# Fitting a helical minibinder to an IF-2 protein from Francisella tularensis

How does a small helical protein cover exposed hydrophobic side chains while accommodating the charges and amides right beside them? That is the problem posed by this site on the translation initiation factor IF-2 N-terminal domain-containing protein of Francisella tularensis. Burying nonpolar surface is favorable, but any polar group that loses its water in the process needs a new partner.

The target sequence, which may be a single domain of the protein: AKKGNLKAPKVKKQEFPKPVENTVRTVEIHEGLTVSELAQKMAVKGAEIVQVLFNMGVMATINPSLDQDTAILIVEEMGHKYTLH

The starting binder, 74 residues long: MSRQERLRRAFDRLARRLERVARAAGSPAELRGVRFVIEVLTEDIERDPVVPRSDLRFLRKMIRFFERRRRAMQ

Every structure and every effect on binding described here is a computational prediction, and none is a measurement.

In the starting model, binder helix 2 runs across the site. Its Ala29 and Glu30 lie against target Ala60, its Phe36 and Val37 meet target Ile62, and its Val40, Leu41 and Asp44 cover the target stretch from Lys45 to Ala47. Binder helix 3 gathers Phe58, Lys61, Met62 and Phe65 around target Phe54. Each mutant of the binder is made from, and compared with, the best design so far, the incumbent.

## 1. E30D and V40R

With E30D and V40R, the modelled interaction gets much weaker. In the incumbent, Glu30 rests against target Met59 and Ala60, and Val40 against target Gly46 and Val50. The mutant cannot be placed reliably. A long, charged arginine plausibly fits badly where valine sits close to the target backbone, though shortening Glu30 may contribute.

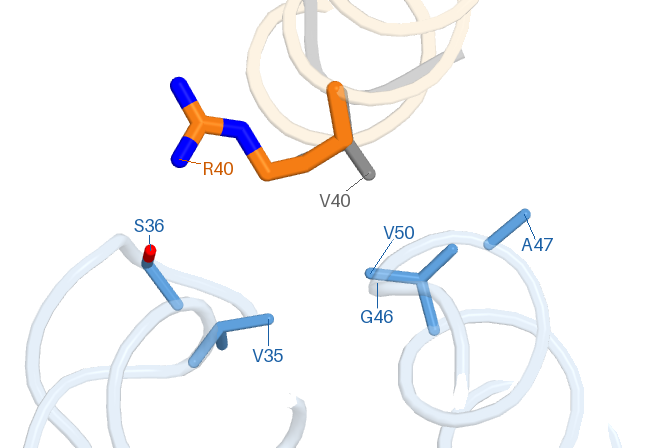
V40R laid onto the earlier pose near target Gly46, Ala47 and Val50, with the old side chain gray, the new one orange and target residues blue. The close-ups each come from a single predicted structure, whose polar contacts are dashed; only those that persist from model to model count as bonds in the text.

## 2. A29R and F65L

The mutant carrying A29R and F65L underperforms in silico. It adopts a different pose, in which Arg29 only grazes target Ala60, the former partner of Ala29. Leu65 finds no lasting contact, whereas Phe65 lies against target Phe54. Either the lost aromatic pairing or the added bulk at position 29 could drive the shift.

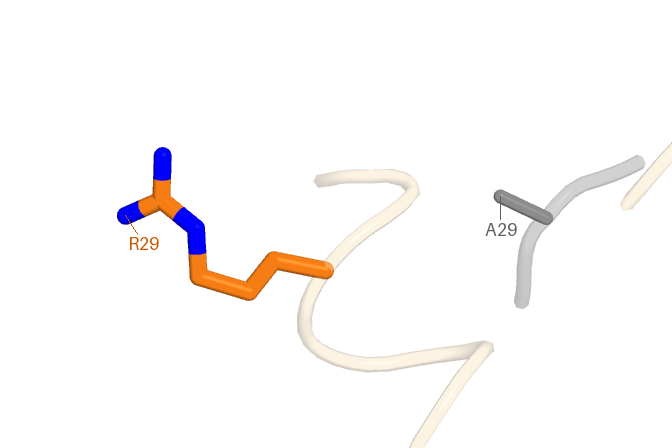
A29R, with the old binder laid onto the new pose and no target residue near enough to draw.

## 3. V40A and F58L

Together, V40A and F58L are predicted to be very harmful. No dependable arrangement of the complex emerges. The incumbent's Val40 covers target Gly46 and Val50, while its Phe58 spans target Val50, Gln51 and Phe54. Both mutations remove nonpolar volume around the same target valine, probably leaving the middle of the interface underfilled.

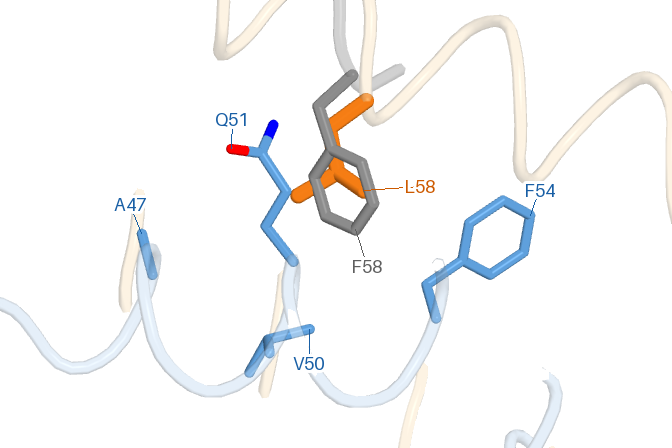
F58L beside target Ala47, Val50, Gln51 and Phe54.

## 4. A10R and D44E

A10R with D44E gives what is expected to be a stronger binder, and it becomes the incumbent. Position 10 has no persistent contact with the target before or after. Glu44 keeps the aspartate's contact with target Lys45 and adds hydrogen bonds to the backbone of target Gly46 and Ala47.

Those residues begin a helix, where backbone NH groups typically lack partners and welcome a carboxylate. One extra methylene seems to bring the acid within reach. That makes D44E the likelier contributor, although A10R could act through the binder's own fold.

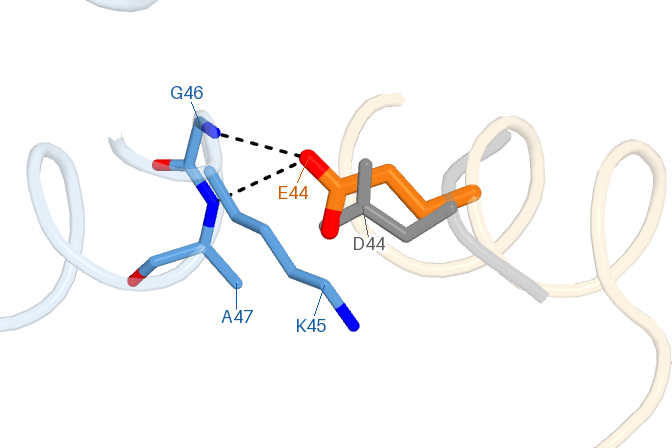
D44E with target Lys45, Gly46 and Ala47.

## 5. V40A and L41T

Combining V40A with L41T makes the modelled interaction far weaker. The incumbent's Val40 and Leu41 sit on target Gly46 and Ala47 respectively, and with the smaller replacements the binder's placement becomes uncertain. Glycine and alanine offer little side chain, so the binder presumably has to supply the bulk. As in mutant 3, however, V40A has a companion that may share the blame.

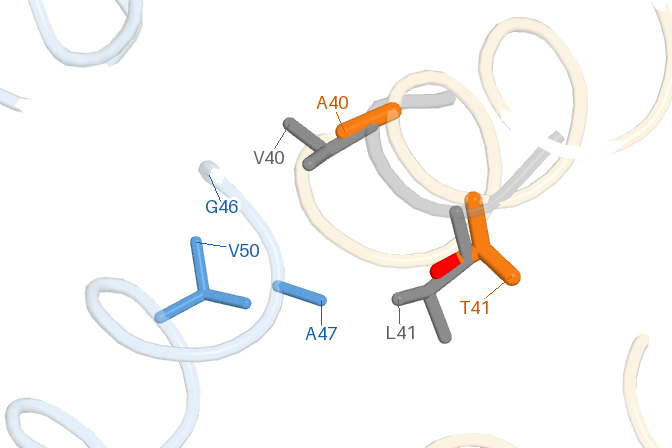
V40A and L41T superimposed on the earlier pose, by target Gly46, Ala47 and Val50.

## 6. G33A and R69Q

The G33A, R69Q mutant outperforms the incumbent in silico, and both mutations are carried forward. Gly33 scarcely reaches target Met59 and Ile62, but the methyl group of Ala33 settles against both. Binder Phe65 and Phe66 also gain contact with target Met59, while binder Glu30 lets go of target Ala60.

Alanine probably fills a small hydrophobic gap, and it also favors a helix more than glycine does. Position 69 makes no regular target contact as either residue, so any effect there is likely indirect.

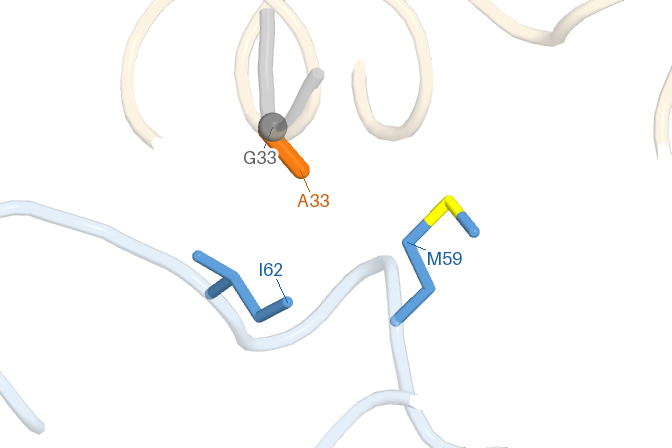
G33A next to target Met59 and Ile62.

## 7. A29M and E44F

A much weaker binder is expected from A29M and E44F. The prediction yields no trustworthy pose, so only the old contacts can guide us. Phenylalanine cannot accept the hydrogen bonds that Glu44 receives from target Gly46 and Ala47, and its rigid ring may crowd that spot. Methionine likewise needs more room than Ala29 takes up beside target Ala60.

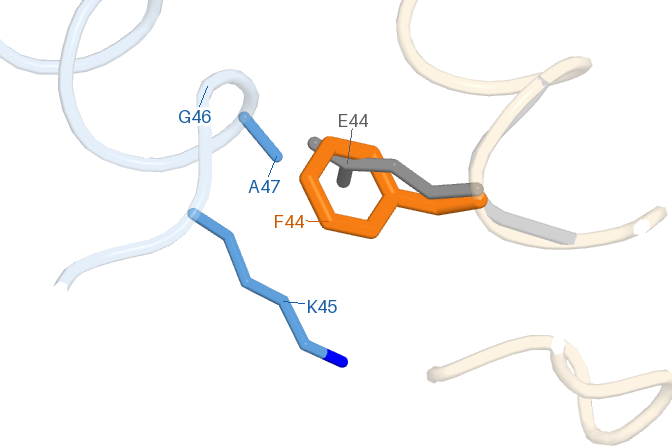
E44F laid onto the earlier pose, with target Lys45, Gly46 and Ala47.

## 8. F36L and E44D

F36L paired with E44D underperforms by a wide margin in silico. Leu36 retains contact with target Ile62, Asn63 and Pro64 but misses target Val35, which the phenyl ring reaches. Asp44 stays against target Lys45 without the backbone hydrogen bonds. Binder Val37 also loses target Ile62, and binder Phe65 loses target Met59, suggesting that the shorter side chains loosen the fit more widely.

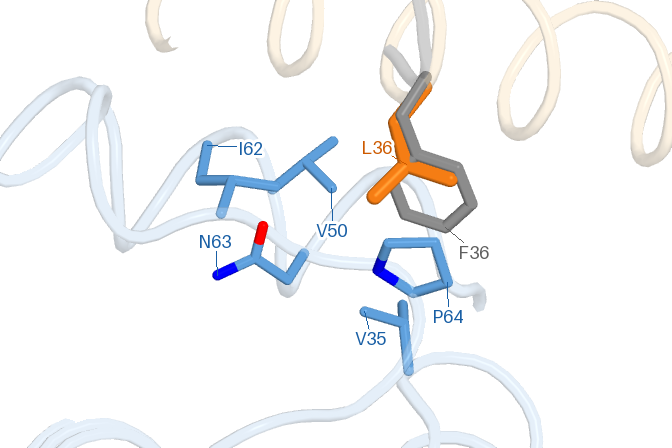
F36L among target Val35, Ile62, Asn63 and Pro64.

## 9. R32V and A33W

The modelled interaction weakens sharply with R32V and A33W. Val32 gives up the arginine's marginal contact with target Asn63. Trp33 keeps the alanine's partners, target Met59 and Ile62, and extends to target Phe54. Meanwhile, binder Val37 parts from target Ile62, and binder Met62 from target Met59. The indole appears to make its contacts at its neighbors' expense.

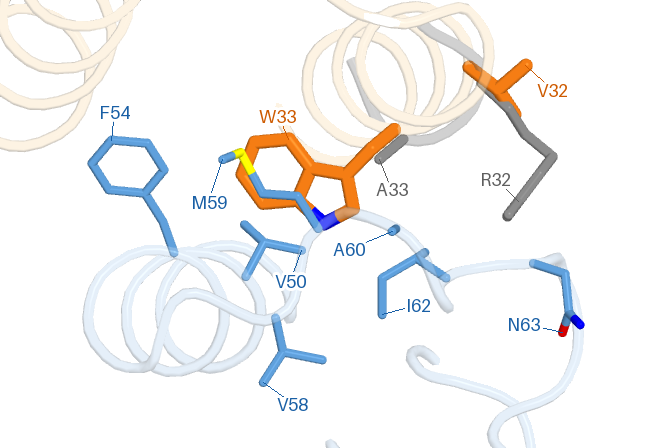
A33W and R32V with target Phe54, Met59, Ile62 and Asn63.

## 10. L41H and S54R

L41H and S54R are predicted to be helpful as a pair, and this mutant takes over as incumbent. His41 preserves the leucine's contact with target Ala47 and adds a hydrogen bond to target Gln51. An imidazole suits such a boundary, offering both a flat face and polar nitrogens. Arg54 just brushes target Glu48, where Ser54 has no consistent partner, so it may add some charge attraction.

The surroundings adjust too. Binder Asp55 now hydrogen-bonds to target Gln51, and binder Val40 and Glu44 close onto target Ala47, although binder Phe58 leaves target Val50.

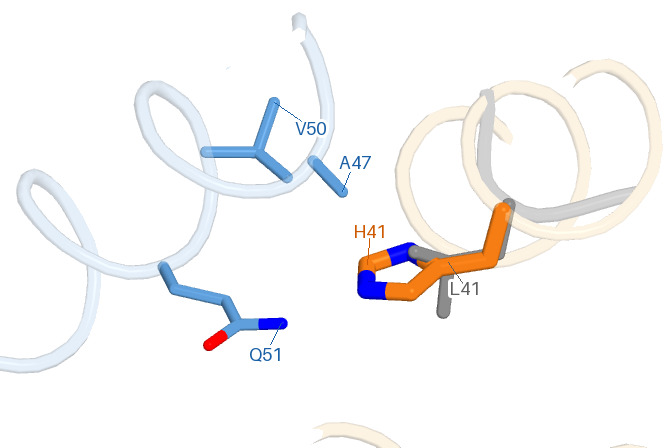
L41H alongside target Ala47, Val50 and Gln51.

## 11. H41Q and M62K

Introducing H41Q and M62K is expected to give a far weaker binder. The model no longer settles on a convincing complex. Met62 normally lies against target Phe54 and Met59, and lysine would bring a charge into that oily patch. Glutamine can hydrogen-bond in principle, but may not reproduce the histidine's fit with target Ala47 and Gln51.

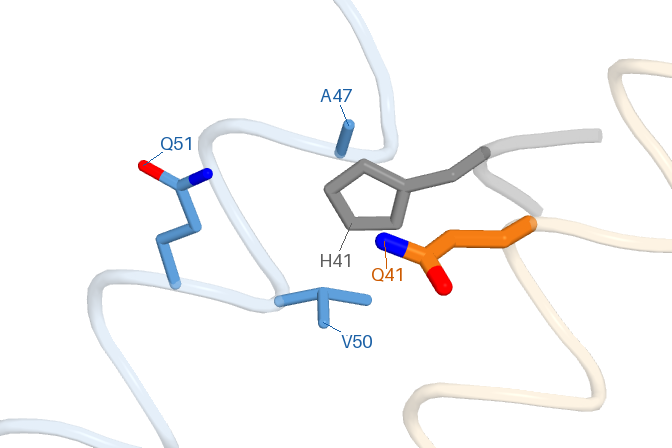
H41Q near target Ala47, Val50 and Gln51.

## 12. A33I and E44K

In silico, A33I with E44K underperforms badly. Its position on the target is unresolved. A branched isoleucine may be too large for the space Ala33 occupies by target Met59 and Ile62, in keeping with the tryptophan mutant. Lysine also cannot accept the glutamate's hydrogen bonds from the target backbone, but this pair does not reveal what that costs.

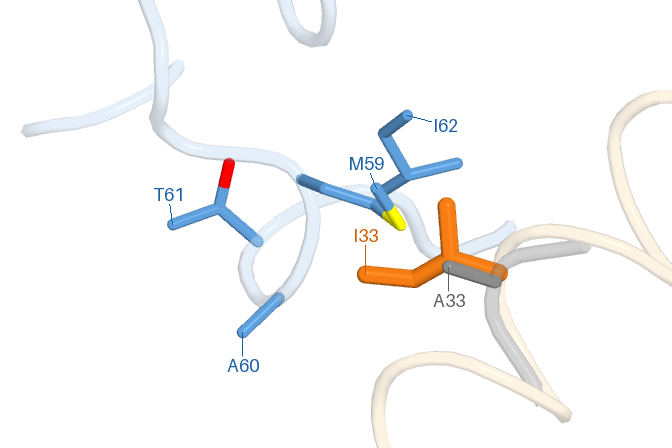
A33I placed on the earlier pose, beside target Met59, Ala60 and Ile62.

## 13. E30D and E44D

Shortening two acids, through E30D and E44D, is predicted to be harmful. Asp30 touches target Met59 just as Glu30 does. Asp44 keeps its contact with target Lys45 and the backbone hydrogen bond to target Ala47, but loses the bond to target Gly46. Neither it nor binder Val40 still nestles against target Ala47. The visible changes point to reach at position 44, without excluding a cost from E30D.

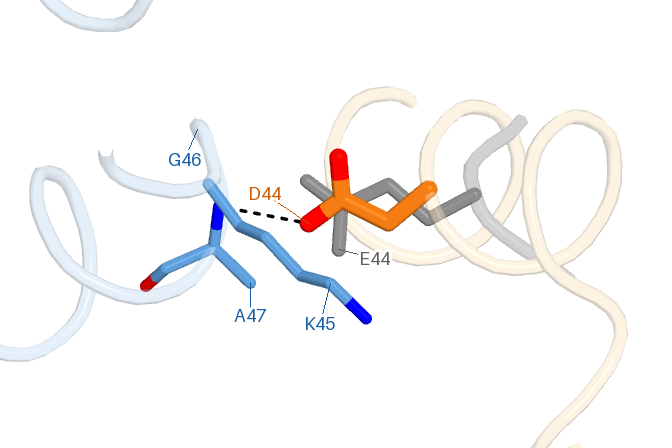
E44D facing target Lys45, Gly46 and Ala47.

## 14. R54W and M62I

R54W and M62I leave the modelled interaction much weaker. Trp54 trades a glancing contact with target Glu48 for one with target Gln51. Ile62 retains the methionine's partners, target Phe54 and Met59, though binder Phe65 loses the latter. These modest changes do not explain so large a drop.

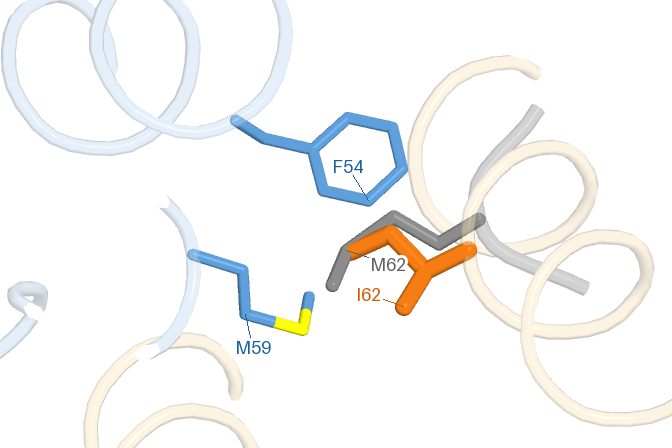
M62I with target Phe54 and Met59.

## 15. E30M and V37S

The mutant with E30M and V37S is expected to be a weaker binder. Met30 maintains the glutamate's contact with target Met59. Ser37, however, hardly reaches target Val50 and Ile62, which valine covers, and binder Phe36 also loses target Val50. A small hydroxyl side chain is probably a poor match for these aliphatic partners. Binder Arg54 gains a salt bridge to target Glu48 and binder Phe58 regains target Val50, evidently without making up the difference.

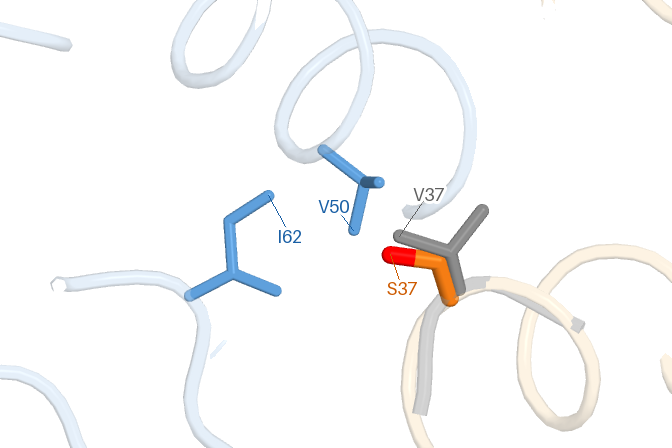
V37S by target Val50 and Ile62.

## 16. V40I and E44K

V40I with E44K is predicted to be harmless, with about the same result as the incumbent, which stays. Ile40 contacts target Gly46 and Val50, where valine contacts target Gly46 and Ala47. Lys44 merely skims target Ala47, having lost the glutamate's backbone hydrogen bonds and its contact with target Lys45.

Those bonds are therefore dispensable in at least one setting. The larger isoleucine may compensate, or lysine may simply cost little. Either way, the result casts more suspicion on A33I in mutant 12.

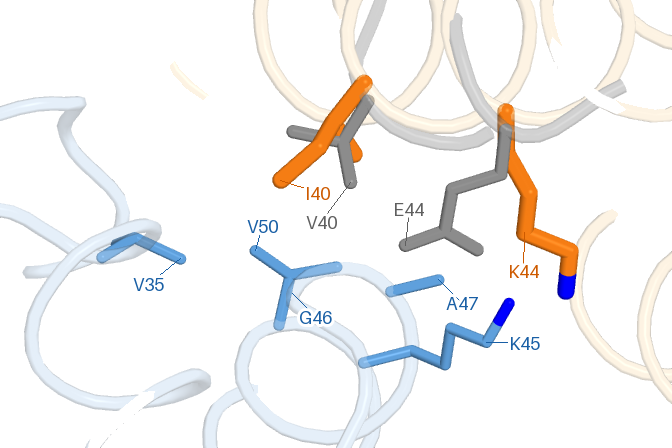
V40I and E44K with target Lys45, Gly46, Ala47 and Val50.

## The final design

The best design overall is mutant 10, which carries A10R, G33A, L41H, D44E, S54R and R69Q. It is expected to be a far stronger binder than the starting design, and its interface is predicted with confidence.

Its sequence: MSRQERLRRRFDRLARRLERVARAAGSPAELRAVRFVIEVHTEEIERDPVVPRRDLRFLRKMIRFFERQRRAMQ

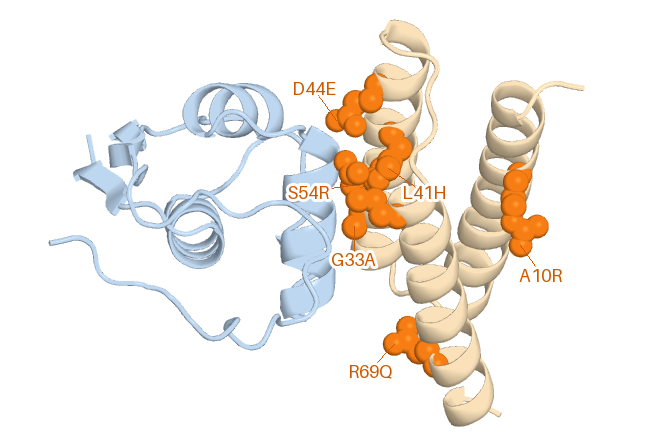
The whole final complex, with the target pale blue, the binder pale orange and side chains that differ from the start as orange spheres.

## What this target wants

Because the mutations come in pairs, preferences at single positions remain inferences. The predictions favor a closely fitted hydrophobic center. On binder helix 2, that means an aromatic Phe36 reaching target Val35 and Pro64, an aliphatic Val37 against target Val50 and Ile62, and valine or perhaps isoleucine at position 40 over target Gly46. Position 33 does best with a small alanine beside target Met59 and Ile62. On helix 3, the aromatic Phe58, Phe65 and Phe66 and the flexible Met62 together cover target Phe54 and Met59.

At the rim, the predictions favor polar groups with enough reach. Binder His41 and Asp55 pair with target Gln51, and binder Lys61 with target Asn55. At position 44, glutamate is preferred to aspartate for meeting the backbone of target Gly46 and Ala47, although lysine is tolerated alongside Ile40.

The modelled results argue against shrinking the central hydrophobic side chains, making position 37 polar, placing charge at 40 or 62, and forcing bulk into 29 or 33.